The starting design is a nanobody that sets all three CDR loops against its target, a VapC family toxin of a type II toxin-antitoxin system from Acidobacteriota. Every structure and outcome here is a computer prediction, and none is a laboratory measurement.

Target sequence: MGLKPIYVYLDSCLVIYLVEEHQIFAPLLENYIENTPDLIFVVSDLTEMECLVIPFRKNNQRLIEKFYDWFNQAKIVSLNKEIFHQAAQLRADFSSLKTPDALHLATAIHHNCHEFWTNDNRLDKVSPNLVKNILTN

Starting nanobody: QVKLQESGGGLVQPGESLTLSCAVSVRLVYIARMGWYRQAPGKQREMVASITRTGSTEYLDSVKGRFTVSRDNTKNTVKLQMNSLKPEDTAIYYCNAGLRRGYNLEDYWGQGTQVTVSS

Residues are numbered sequentially along each chain, without an antibody numbering scheme. The binder's CDR1 and CDR2, helped by framework Asn73, meet a target helix bearing Glu30, Ile33 and Glu34 and the loop after it. CDR3 lies against target strands carrying Tyr7, Asp38, Ile40 and Lys75. Each candidate is built from the incumbent, the best design so far, and compared with it.

Problem: What comes of changing the binder's glycine 102 to leucine, in CDR3?

Solution: Computed binding goes down sharply. Gly102 makes a backbone-to-backbone hydrogen bond with target Gln73, whereas the candidate cannot be placed with confidence. So close an approach probably leaves little room for a side chain. Glycine stays.

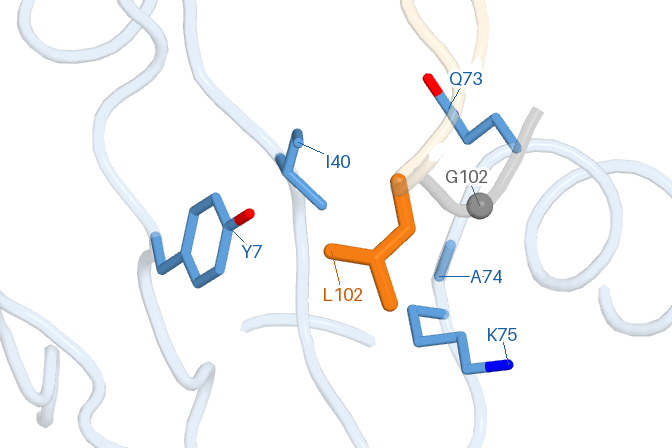
Glycine 102 to leucine, overlaid on the incumbent's pose near Tyr7, Ile40, Gln73 and Lys75, with the old side chain gray, the new one orange and target residues blue. Here and below, any dashes link polar atoms that lie close in one sampled model; only those that persist from model to model count as bonds in the text.

Problem: How does serine 56 to lysine, in CDR2, fare?

Solution: Computed binding holds about level. Neither side chain keeps a steady contact with the target, so the added charge apparently finds no partner. The incumbent stands.

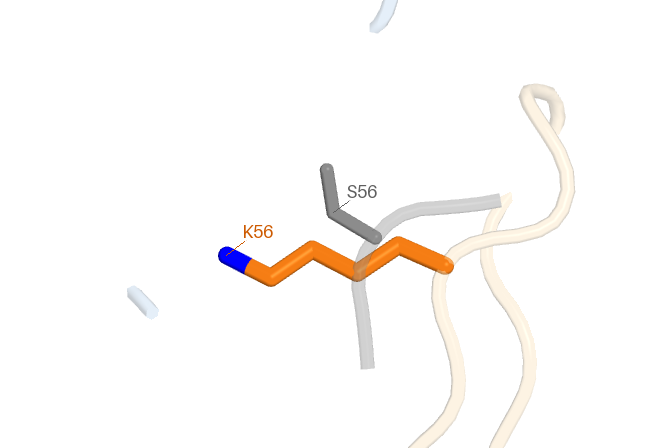
Serine 56 to lysine, with no target residue near enough to draw.

Problem: What follows from valine 29 to tryptophan, in CDR1?

Solution: The change is predicted to be severely damaging. Val29 nestles against the target's Glu30, Ile33 and Glu34, and with tryptophan no reliable pose emerges. The double ring is probably too large for this spot on the helix, and valine remains.

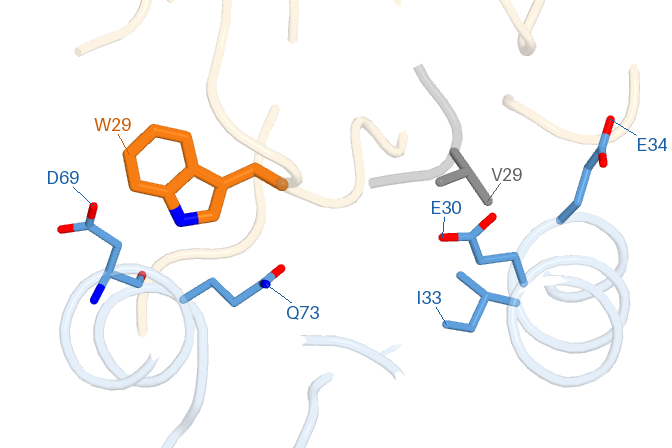
Valine 29 to tryptophan, overlaid on the incumbent's pose beside Glu30, Ile33 and Glu34.

Problem: What if arginine 53 to lysine, threonine 54 to glycine and tyrosine 103 to tryptophan come together?

Solution: The trio is predicted to destabilize the complex greatly and is dropped. In the incumbent, Arg53 rests on target Ile33 and Glu34 and hydrogen-bonds to the Thr36 backbone. Thr54 covers target Asn35 to Pro37, while Tyr103 lies on Tyr7, Ile40 and Lys75. The candidate's placement is uncertain, and no single change can be blamed.

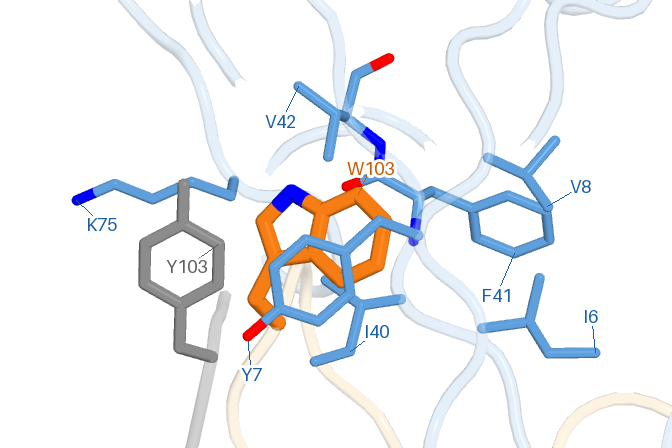
Tyrosine 103 to tryptophan, overlaid on the incumbent's pose near Tyr7, Ile40 and Lys75.

Problem: And arginine 53 to glycine, on its own?

Solution: This is predicted to impair binding heavily. Glycine has no side chain to pack against the target helix or reach the Thr36 backbone, and no dependable pose is found. Arginine, which is kept, appears to anchor CDR2.

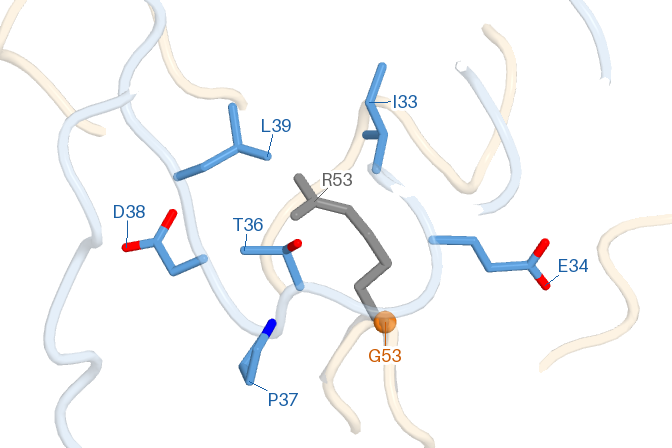
Arginine 53 to glycine, overlaid on the incumbent's pose by Ile33, Glu34 and Thr36.

Problem: What does threonine 52 to methionine do in CDR2?

Solution: It is predicted to be tolerated, without a gain. Threonine only grazes target Leu3, while the longer methionine packs against it. Contact near the end of the target chain may be worth little, and the incumbent holds.

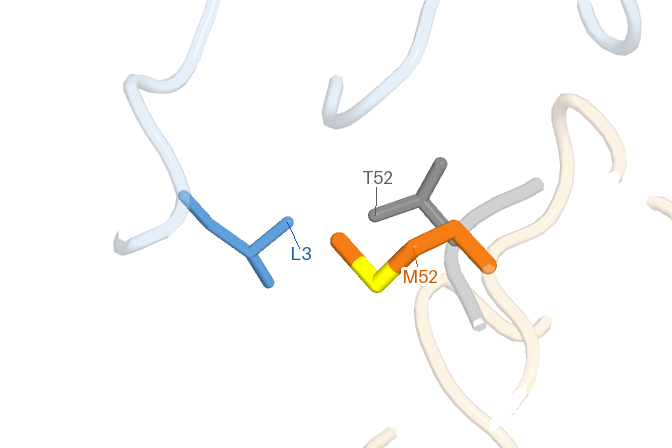
Threonine 52 to methionine, beside target Leu3.

Problem: How does tyrosine 103 to methionine turn out in CDR3?

Solution: Computed binding goes down. Tyrosine lies against the target's Tyr7, Ile40 and Lys75, but the methionine candidate has no trustworthy pose. A flexible, nonpolar side chain may be a poor match for this partly polar patch. The change is discarded.

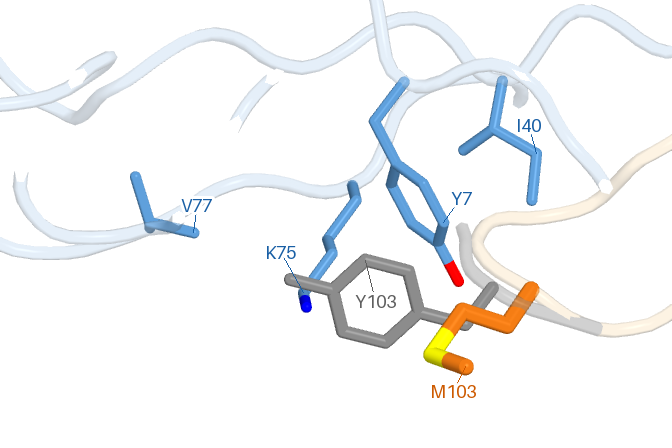
Tyrosine 103 to methionine, near Tyr7, Ile40 and Lys75.

Problem: What happens with serine 56 to lysine, tyrosine 103 to aspartate and aspartate 107 to glutamate combined?

Solution: The set is predicted to improve binding, and all three changes enter the incumbent. Asp103 gives up tyrosine's packing on target Ile40 but hydrogen-bonds to Tyr7 and forms a salt bridge with Lys75, against which it also packs. The binder's Lys56 merely brushes target Met1, and position 107 has no lasting contact before or after. The new charge pair is a plausible cause, though aspartate is never tested alone.

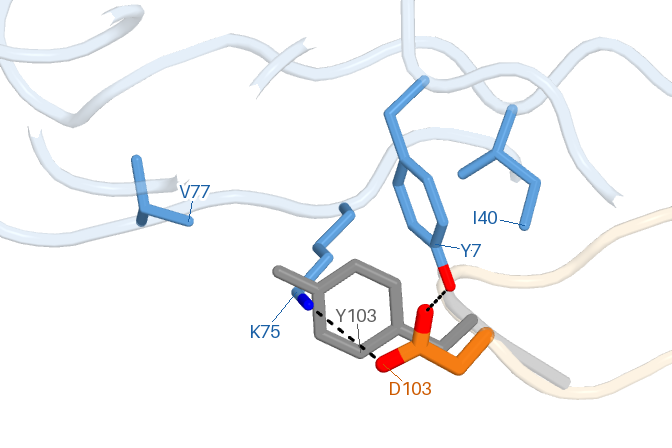
Tyrosine 103 to aspartate, with Tyr7, Ile40 and Lys75.

Problem: Where does glutamate 58 to aspartate, in CDR2, lead?

Solution: Predicted binding is essentially unchanged. Glu58 packs on target Met1, and the shorter aspartate loses that contact, which suggests it contributes little. The incumbent keeps glutamate.

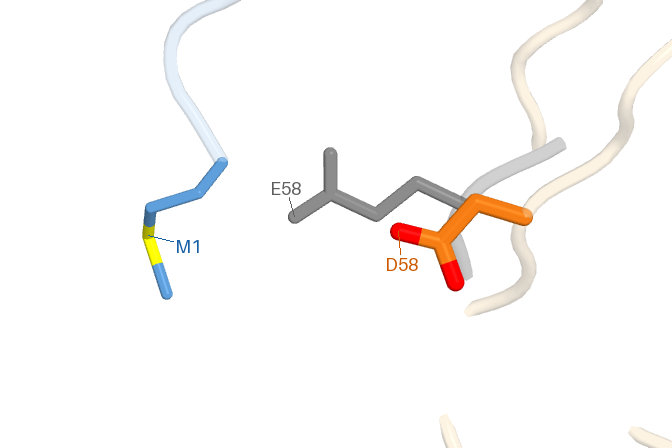
Glutamate 58 to aspartate, beside target Met1.

Problem: What is the effect of arginine 27 to tyrosine, in CDR1?

Solution: Computed binding goes down steeply. Arg27 forms a salt bridge with target Glu30, which neutral tyrosine cannot reproduce, and the candidate's pose becomes doubtful. The charge pair likely helps hold CDR1 on the helix, so arginine stays.

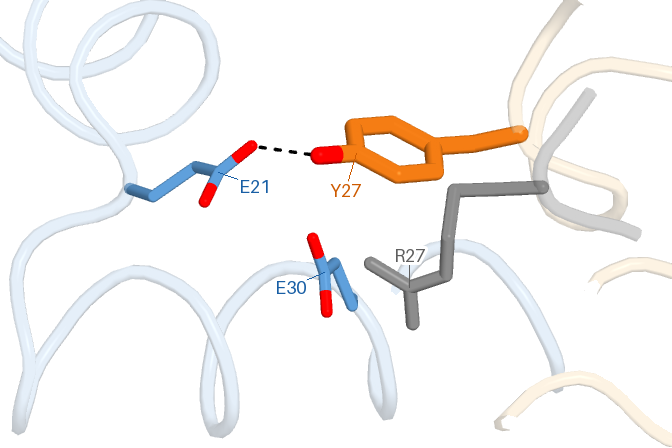
Arginine 27 to tyrosine, near Glu21 and Glu30.

Problem: What about glutamate 106 to tyrosine, in CDR3?

Solution: The change is predicted to impair binding and is not kept. Neither residue steadily touches the target. Elsewhere, binder Tyr30 gains packing on target Trp70 and binder Thr54 loses it on Thr36, but these shifts do not clearly explain the decline.

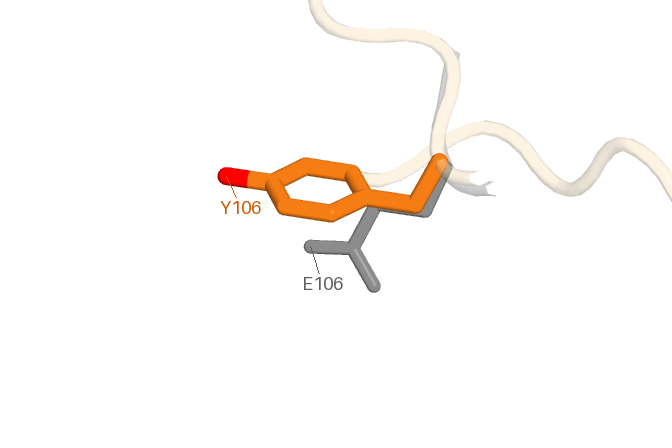
Glutamate 106 to tyrosine, with no target residue close enough to show.

Problem: How does leucine 99 to methionine play out in CDR3?

Solution: It is predicted to stabilize the complex, and the candidate becomes the incumbent. Leucine has no steady target contact, whereas methionine packs on target Gln73, perhaps thanks to its longer, unbranched side chain. The gain comes even though binder Thr54 slips off Thr36.

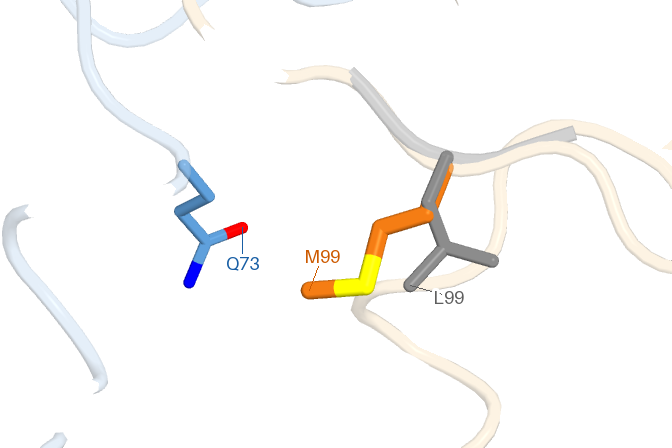
Leucine 99 to methionine, beside target Gln73.

Problem: What results from arginine 100 to valine, next door?

Solution: The prediction is a large drop in binding. Arg100 both pairs with target Asp38 and packs on Ile40, and the valine candidate settles into no convincing pose. Short and uncharged, valine presumably cannot fill that double role. Arginine is retained.

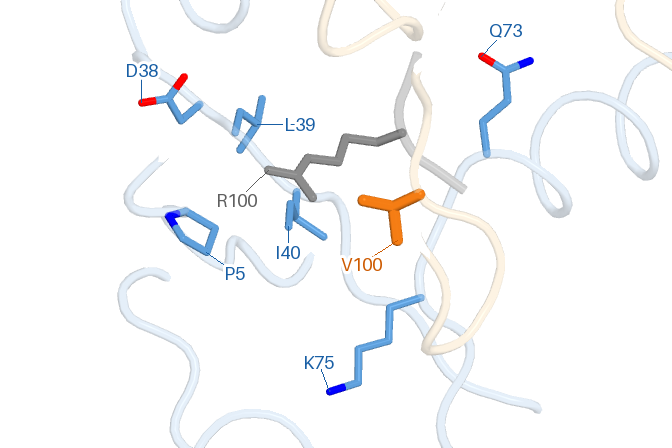
Arginine 100 to valine, overlaid on the incumbent's pose near Asp38 and Ile40.

Problem: What do leucine 28 to isoleucine, glutamate 58 to aspartate and asparagine 104 to aspartate do jointly?

Solution: They are predicted to be tolerated, leaving the incumbent in place. Binder positions 28 and 104 make no regular target contact in either form, and position 58 again lets go of Met1. These modest changes seem to miss the working part of the interface.

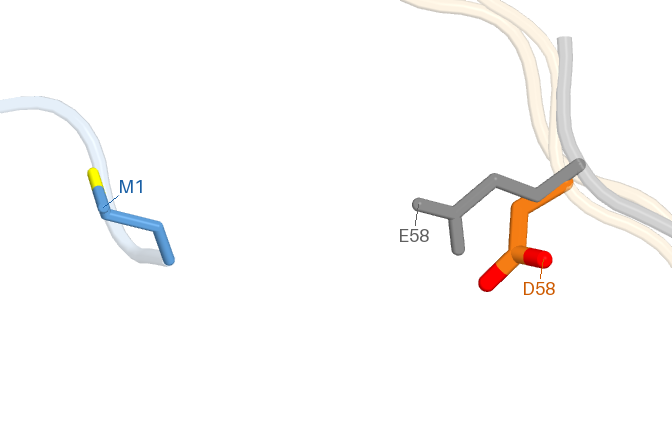
Glutamate 58 to aspartate, near target Met1.

Problem: How does tyrosine 30 to tryptophan, in CDR1, compare?

Solution: Computed binding barely moves. In the incumbent, Tyr30 packs on target Phe41, Trp70 and Gln73 and hydrogen-bonds to Trp70. Tryptophan keeps Phe41 but trades the rest for Leu18 and Ile33, while binder Thr54 regains Thr36 and binder Arg101 meets Asn72. Gains and losses seem to cancel, and tyrosine stays.

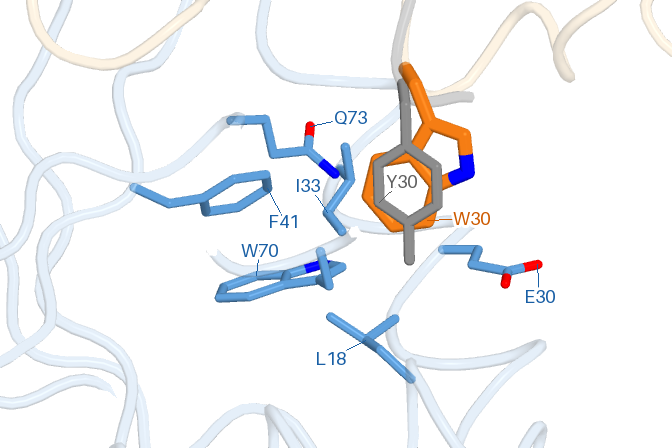
Tyrosine 30 to tryptophan, among Leu18, Ile33, Phe41, Trp70 and Gln73.

Problem: What does alanine 32 to leucine bring to CDR1?

Solution: Computed binding goes up, and the change is carried forward. Alanine makes no steady target contact, but leucine packs on target Asp38, and binder Arg53 adds a hydrogen bond to the Ile33 backbone. The larger side chain may fill a gap and settle the neighboring loop.

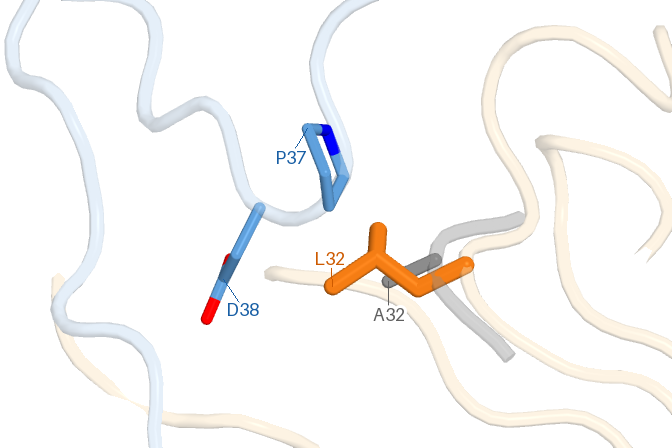
Alanine 32 to leucine, beside Pro37 and Asp38.

This candidate is the best overall, carrying Leu32, Lys56, Met99, Asp103 and Glu107. Its predicted binding is far better than the start's, though confidence in the modelled interface is only moderate.

Final nanobody: QVKLQESGGGLVQPGESLTLSCAVSVRLVYILRMGWYRQAPGKQREMVASITRTGKTEYLDSVKGRFTVSRDNTKNTVKLQMNSLKPEDTAIYYCNAGMRRGDNLEEYWGQGTQVTVSS

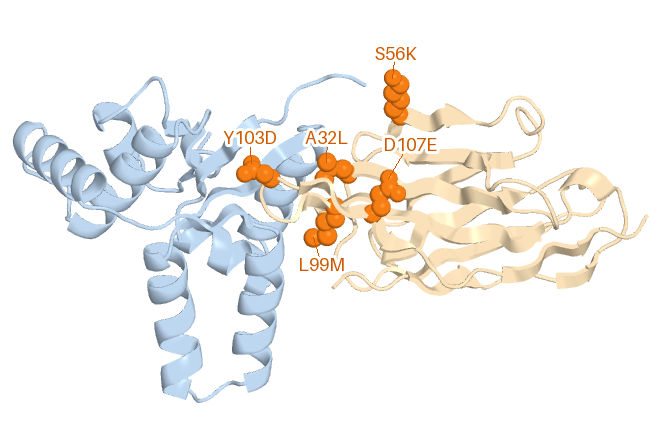
The final complex, with the target pale blue, the binder pale orange and side chains that differ from the start as orange spheres.

For this target, the predictions favor three binder arginines: Arg27 paired with target Glu30, Arg100 with Asp38, and Arg53 bonded to the backbone of Ile33 and Thr36. They favor compact residues where the fit looks close, with Val29 on the helix and Gly102 against Gln73. Binder position 30 accepts either tyrosine or tryptophan over target Phe41, while Leu32 and Met99 add useful packing on Asp38 and Gln73. Aspartate at 103 appears to suit target Tyr7 and Lys75, although its support comes from a combined change.

The predictions argue against removing those arginines, adding bulk at 29 or 102, and placing methionine at 103 or tyrosine at 106. Contacts with the target's Met1 and Leu3 seem to offer little.